# A minibinder on the strands and loops of a glyoxalase

The binder covers a patch of β-strands, rimmed by loops, on a glyoxalase from the Bacteroidota/Chlorobiota group. The surface mixes aromatic and aliphatic side chains with polar and acidic ones. All structures and binding effects described here are inferred by computation, not observed in experiments.

Target sequence: MDKKDNTSEVTGIGGVFFTSSNPNKLKEWYTKNLGLDLDEHGIQFRFREHDDPDKEGIIQWSIFSENSDYFAPSNSGFMINYRVQNIETLVESLREKGVQIVDSIQSYPYGKFVHVLDSDNNKIELWEPPTSF

Starting binder, 88 residues: GKKRTKIYNMMFMLRLFGGVLMKKLLELLSKIMLIADDEDLEEVYEILEETFAGGVTDESIKKARKKLLEWAKENHPDLYEKVIKEEQ

Modelled complex:
Amino acid sequence: MDKKDNTSEVTGIGGVFFTSSNPNKLKEWYTKNLGLDLDEHGIQFRFREHDDPDKEGIIQWSIFSENSDYFAPSNSGFMINYRVQNIETLVESLREKGVQIVDSIQSYPYGKFVHVLDSDNNKIELWEPPTSF
Amino acid sequence: GKKRTKIYNMMFMLRLFGGVLMKKLLELLSKIMLIADDEDLEEVYEILEETFAGGVTDESIKKARKKLLEWAKENHPDLYEKVIKEEQ
Repeated sequence: MDKKDNTSEVTGIGGVFFTSSNPNKLKEWYTKNLGLDLDEHGIQFRFREHDDPDKEGIIQWSIFSENSDYFAPSNSGFMINYRVQNIETLVESLREKGVQIVDSIQSYPYGKFVHVLDSDNNKIELWEPPTSF
Repeated sequence: GKKRTKIYNMMFMLRLFGGVLMKKLLELLSKIMLIADDEDLEEVYEILEETFAGGVTDESIKKARKKLLEWAKENHPDLYEKVIKEEQ
């Protein structure tokens, strides 16, 4: 594997977000057919980290209205949240490579967030969880 | 500890709803999380679980914020007064 497949900056997936023209009908489909215990925000899947199996993480799975602005400026109906470490260093590297970064790093107690566009104009959310998480 | 992670997971999810009311709630929660000890976190988590048990709506967001402010007034009055002054 070359270095891009083993990057130290991405550690996993933190979220899968997608739009629907009828979120309630779609939630009913997933409840009925796949048994997901959905509430208004979707569901959080839990996992253990590969490099530290004693640490528990979440993957947020959420359905949005197609009218949501959260996916802008992308026209894609989905967005993946990637767990990262050293988000400031990663953003500087992406900037040097000419990646389109659509906002600035936002820091909250539940982590640091920034959004970029990939080469197909899909919006990506980068998330560095807090160290105490 | 364990309640801290649960509250952070809830905040991660809640921020996805967006809107002015949720932004105000999350700003208050963020300030609480910076100063809260373990006993505080137990109480904060109970408030969040109770208020959002019936779903996330403008009404439950307002209720959660109101309860957290009441809790802060009793338990962390300096934080409460700072927050109230900023909203004037």

Helix 1 of the binder lies across the strands, with Phe12, Arg15 and Leu16 facing the target. Ser30 in helix 2 touches the target's Pro109, and the binder's loop residue Val56 reaches target Glu40. Each round makes swaps in the incumbent, the best design so far, and is judged against it.

## The rim around Phe133 and Pro109

Round 1 introduces N9Q/L34Y, and predicted affinity increases. Binder Gln9 keeps the asparagine's backbone hydrogen bond to target Gln44 and its contact with Ile58. One methylene longer, it also hydrogen-bonds to Arg46 and touches Phe133. Binder Tyr34 rests on target Pro109, where leucine made no lasting contact.

Nearby, the binder's Thr5, Phe12 and Met33 pick up the target's Ser132 backbone, Phe133 and Pro109, respectively. The rim seems more fully engaged, though neither swap can be credited alone. Both enter the incumbent.

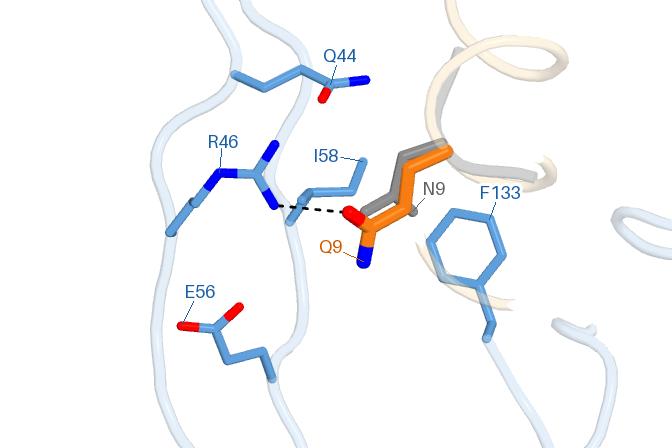
N9Q, with the old side chain in gray, the new one in orange, and target residues including Gln44, Arg46, Ile58 and Phe133 in blue. Each close-up shows one of several predicted models, with close polar atoms joined by dashes; the text follows the consensus of the predictions, so the two can differ.

## The surface around Glu125

With R15H/V56I in round 2, predicted affinity decreases sharply. Binder Arg15 forms a salt bridge with target Glu125, hydrogen-bonds to Tyr70 and lies against Tyr110 and Phe113. Histidine, shorter and mostly neutral, trades these for contacts with Tyr108 and Tyr110 only, including a hydrogen bond to the latter. Binder Ile56 keeps the backbone bond to target Glu40 and adds packing there, so suspicion falls on position 15.

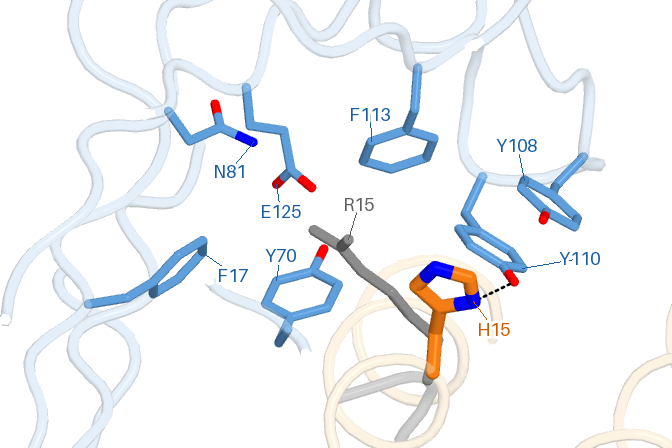
R15H among the target's Tyr70, Tyr108, Tyr110, Phe113 and Glu125.

Round 3 tries R15I/V56I, which underperforms badly in silico. The binder cannot be placed with confidence, so there are no new contacts to read. Isoleucine could not, however, supply the charge that arginine offers target Glu125.

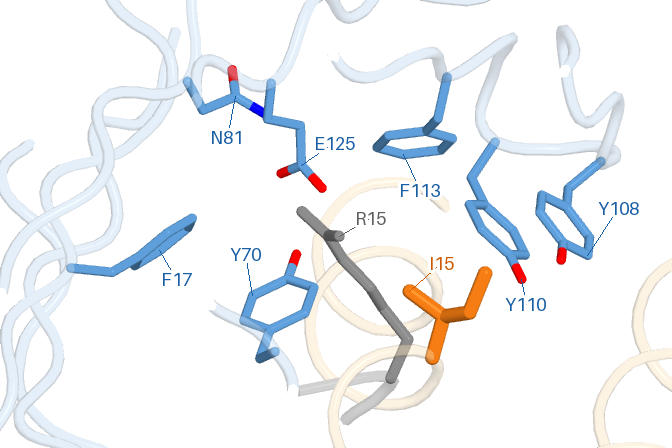
R15I with target Tyr70, Tyr110, Phe113 and Glu125.

In round 4, L16Y/L41K brings a large decrease in predicted affinity. Binder Leu16 sits among the target's Phe17, Gln60, Phe64 and Tyr70. Tyrosine keeps the three aromatic neighbors and hydrogen-bonds to Glu125 but loses Gln60, and the rim contacts gained by binder Thr5, Phe12 and Met33 vanish. A large polar ring may fit this pocket poorly. Binder position 41, in helix 3, has no persistent target contact either way.

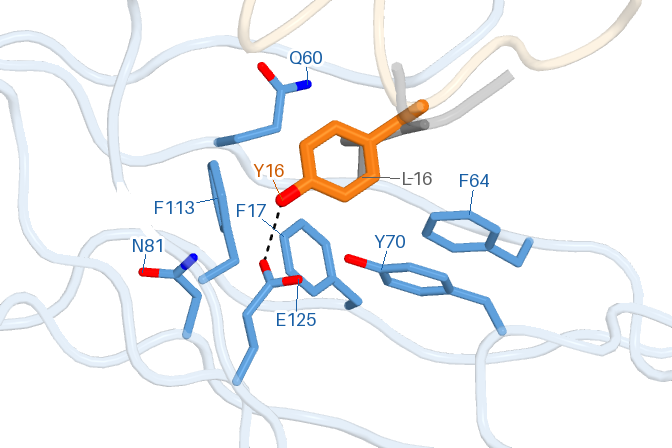
L16Y beside target Phe17, Gln60, Phe64, Tyr70 and Glu125.

Round 5 combines F12Y/R15E and falls far below the incumbent in silico. No reliable binding mode emerges. Binder Phe12 normally nestles among target Ile58, Gln60, Phe113, Trp127 and Phe133, where an added hydroxyl could be awkward to bury. Glutamate at 15 would meanwhile face target Glu125 with a like charge. Either could be responsible.

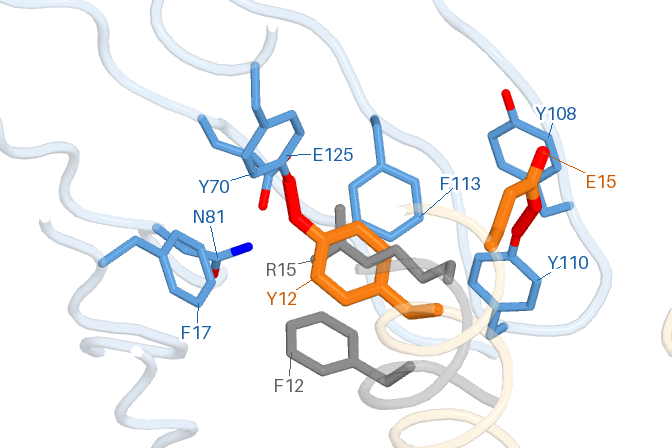
F12Y/R15E, shown with target Tyr70, Tyr110, Phe113 and Glu125.

## The His41 loop and the neighboring strands

Round 6 makes the single swap F17I, which outperforms the incumbent in silico. The binder's Phe17 leans on target Glu40 and His41, whereas isoleucine touches only His41. The contacts do not really explain the gain, though a smaller side chain may sit more easily against this polar loop. Ile17 is carried forward alongside Gln9 and Tyr34.

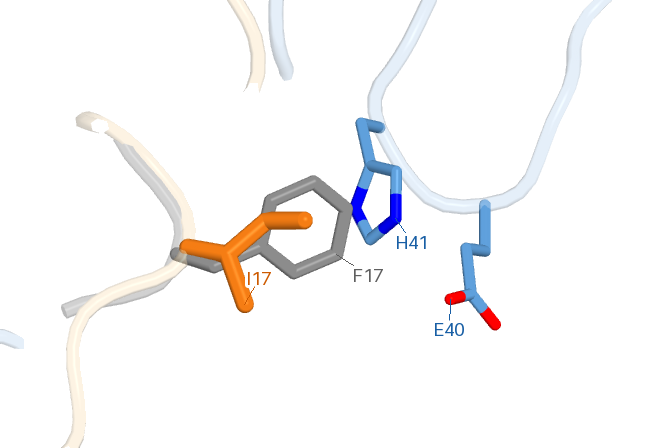
F17I next to target Glu40 and His41.

For L16H/V56I, in round 7, predicted affinity decreases steeply. Binder His16 retains target Phe17, Phe64 and Tyr70, loses Gln60, and hydrogen-bonds to Tyr70 and Glu125. Binder Val56 now only grazes target Glu40, and isoleucine restores the backbone bond. The new bonds may not repay the cost of burying a polar ring where leucine sat.

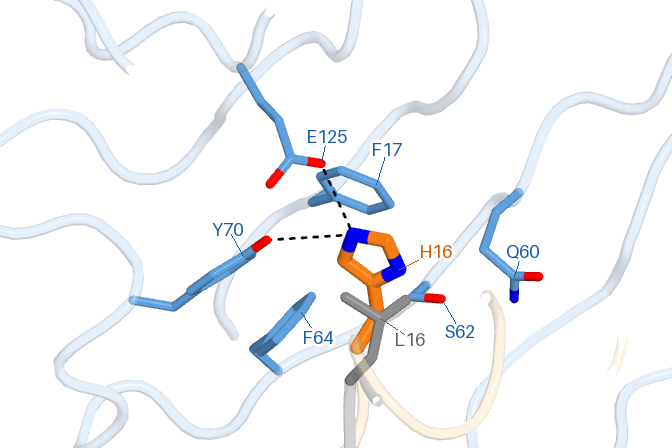
L16H with target Phe17, Gln60, Phe64, Tyr70 and Glu125.

Round 8 tests R15H alone, and it underperforms by a wide margin in silico. Histidine again settles by target Tyr108 and Tyr110, giving up Glu125, Tyr70 and Phe113. Binder Phe12 gains target Tyr110, while binder Met33 and Tyr34 come off Pro109. This swap is thus sufficient for a large loss, probably because it lacks arginine's reach and charge.

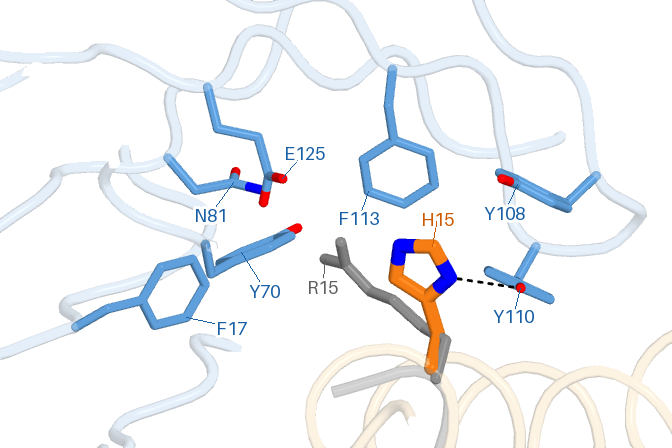
R15H near target Tyr70, Tyr108, Tyr110, Phe113 and Glu125.

Predicted affinity decreases in round 9, with L16Y/V56K. Here binder Tyr16 keeps all four of leucine's neighbors, presses against target Glu125, and hydrogen-bonds to both it and Asn81. Binder Lys56, like valine, only brushes target Glu40 and forms no salt bridge. Since Gln60 is retained this time, losing it cannot be the whole explanation for tyrosine's poor showing.

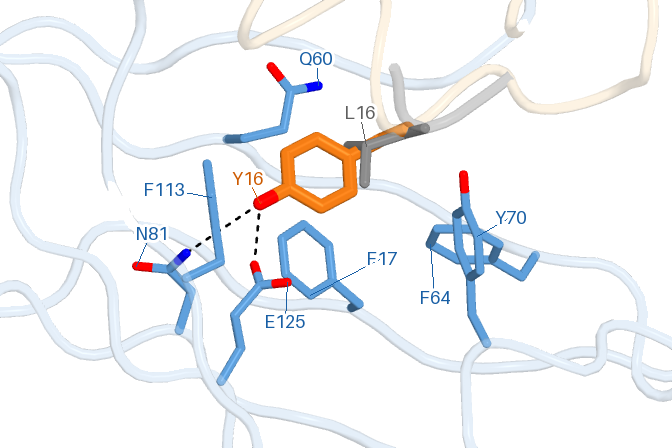
L16Y among target Phe17, Gln60, Phe64, Tyr70, Asn81 and Glu125.

Round 10 isolates L16H, and the result is a large drop in predicted affinity. Histidine again gives up target Gln60, bonds to Tyr70 and Glu125, and now also lies against the glutamate. Both rings tried at binder position 16 bring polar atoms up to Glu125, the partner of binder Arg15. That salt bridge survives, so a poorer fit or a desolvation cost is the likelier reason.

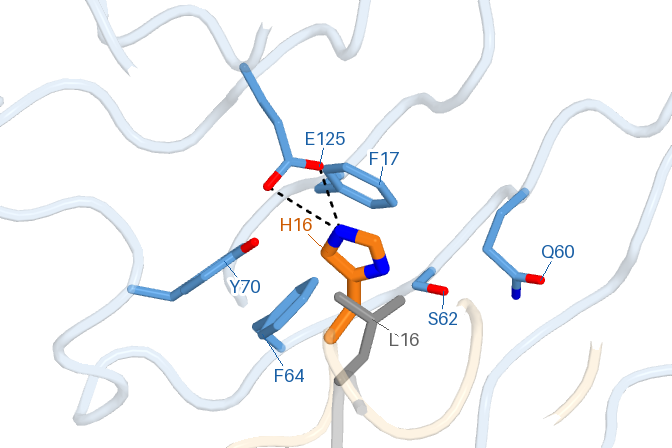
L16H surrounded by target Phe17, Gln60, Phe64, Tyr70 and Glu125.

## Along the sides of helices 1 and 2

Round 11 brings Y8K/R15V, which heavily underperforms in silico. The binder adopts a different pose. Its Tyr8 had spanned target Pro109, Tyr110, Pro130, Ser132 and Phe133, but lysine holds none of them. Binder Val15 ends up against target His41 and Gln60, with a backbone bond to Gln44. Removing a broad ring and a salt bridge together probably leaves too little to orient the helix.

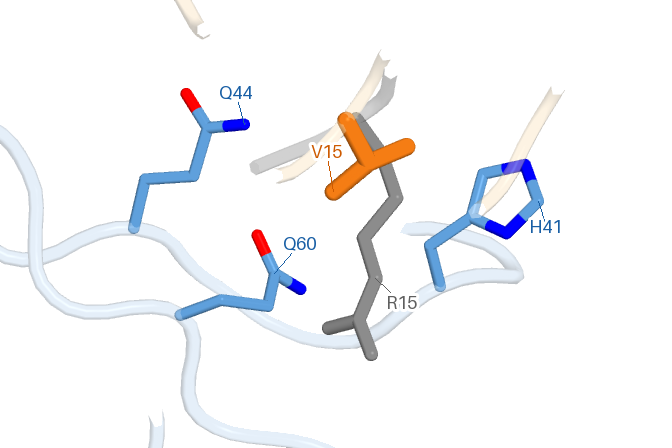
R15V with target His41, Gln44 and Gln60, the old binder overlaid on the new pose.

M13Y, in round 12, lowers predicted affinity. Binder Met13 touches target Gln60 on the strands. Tyrosine leaves it for Asp39 and His41, hydrogen-bonding to the aspartate. A bond at this polar edge, competing with water, may be worth less than the flexible methionine's fit.

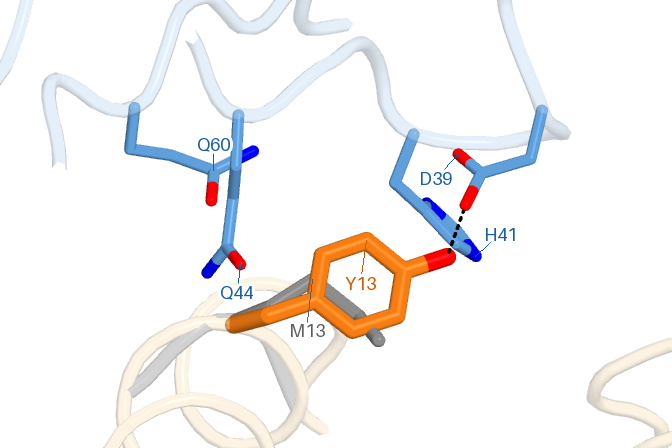
M13Y with target Asp39, His41, Gln44 and Gln60.

Round 13 pairs R15L/S30F, and predicted affinity decreases greatly. The model finds no trustworthy placement for the binder. Leucine cannot pair with target Glu125, and phenylalanine adds much bulk where binder Ser30 meets target Pro109. Given the other swaps at 15, this says little about Phe30 itself.

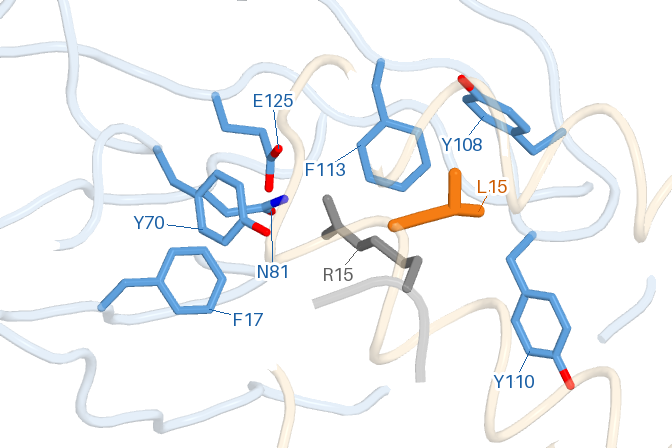
R15L beside target Tyr70, Tyr110, Phe113 and Glu125.

## The peripheral contacts

On its own in round 14, V56I leaves predicted affinity essentially unchanged. The binder loop regains its backbone hydrogen bond to target Glu40, to no evident benefit, and the incumbent keeps valine. This suggests that Ile56 contributed little to the losses in rounds 2, 3 and 7.

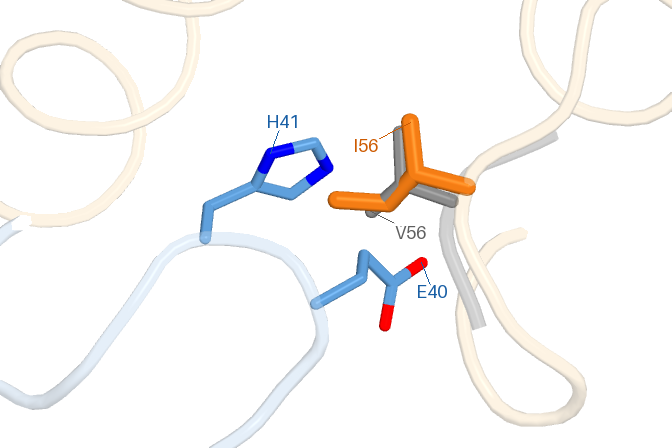
V56I near target Glu40 and His41.

Round 15 introduces M33W, which underperforms in silico. The tryptophan in helix 2 keeps methionine's contact with target Pro109 and reaches Phe133, and binder Met11 gains Pro109 too. However, binder Thr5 loses target Ser132 and Phe133, and binder Tyr8 loses Pro109. The bulky indole seems to gain its place at the expense of helix 1.

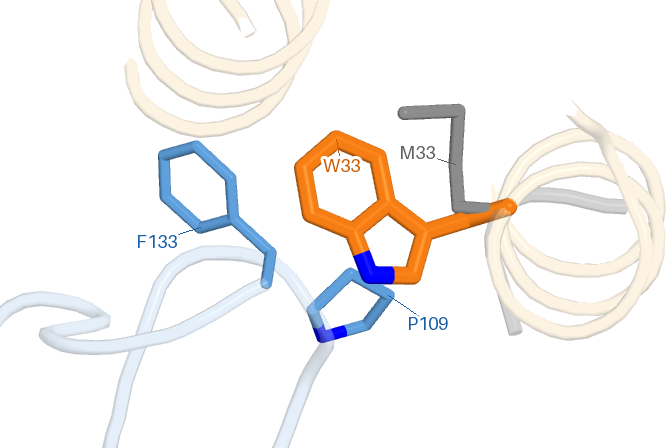
M33W with target Pro109 and Phe133.

With M11L in round 16, predicted affinity decreases. Both binder side chains lie against target Tyr110, so the contacts leave the loss unexplained. Methionine's flexibility and polarizable sulfur may suit the ring better.

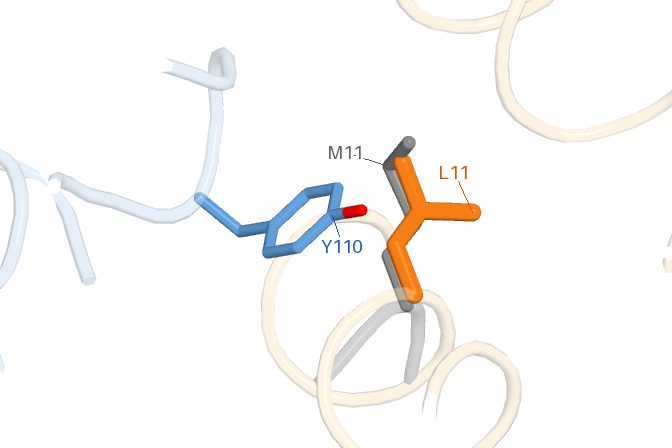
M11L beside target Tyr110.

Round 17 tries Q9V/V56L, and the pair underperforms the incumbent in silico. Binder Val9 keeps target Ile58 and Phe133 but loses the hydrogen bonds to Gln44 and Arg46, and binder Tyr8 slips off Ser132. Binder Leu56 touches target His41 instead of Glu40. The missing hydrogen bonds are a plausible cause, though the swaps are not separated.

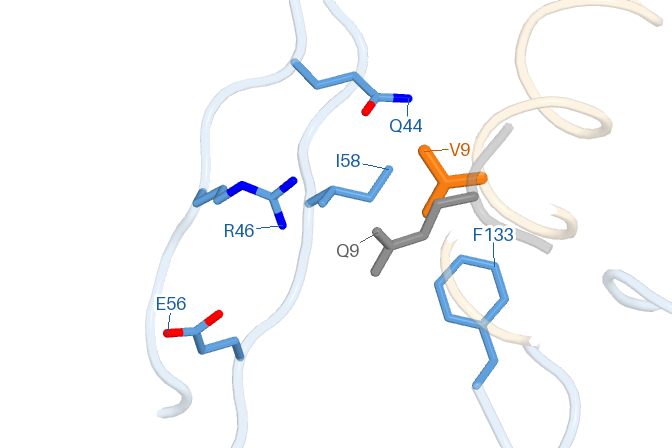
Q9V among target Gln44, Arg46, Ile58 and Phe133.

## The interface as a whole

The best design is the round 6 incumbent, N9Q/F17I/L34Y. It far outperforms the starting binder in silico, and its interface is predicted with confidence.

Final sequence: GKKRTKIYQMMFMLRLIGGVLMKKLLELLSKIMYIADDEDLEEVYEILEETFAGGVTDESIKKARKKLLEWAKENHPDLYEKVIKEEQ

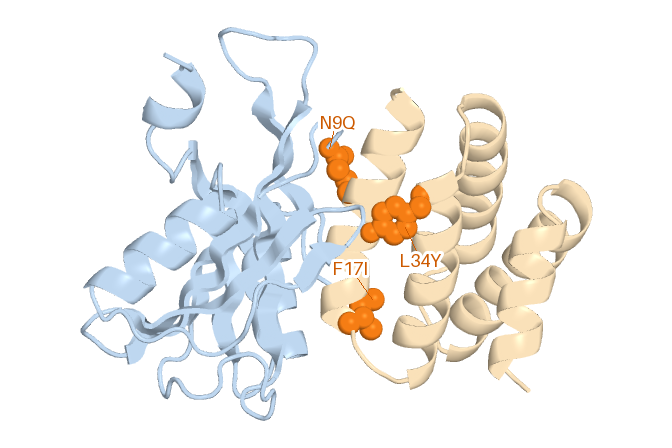
The final complex, with the target in pale blue, the binder in pale orange and the side chains that differ from the start as orange spheres.

The predictions favor a binder anchored through helix 1. Position 15 calls for arginine, long and cationic, to reach target Glu125 and Tyr70. Position 16 prefers nonpolar leucine to polar rings, even when those add hydrogen bonds. Binder Phe12 and Tyr8 provide broad aromatic packing on the target's strands and rim, although each was replaced only together with Arg15.

Around this core, the modelled preference is for flexible methionines at binder positions 11, 13 and 33, and for isoleucine over phenylalanine at 17, beside target His41. Binder Gln9 near target Arg46 and binder Tyr34 on target Pro109 are favored as a pair, while binder position 56 accepts valine or isoleucine about equally. The predictions argue against removing the positive charge at 15, burying polar rings at 16, and adding aromatic bulk at 13 or 33.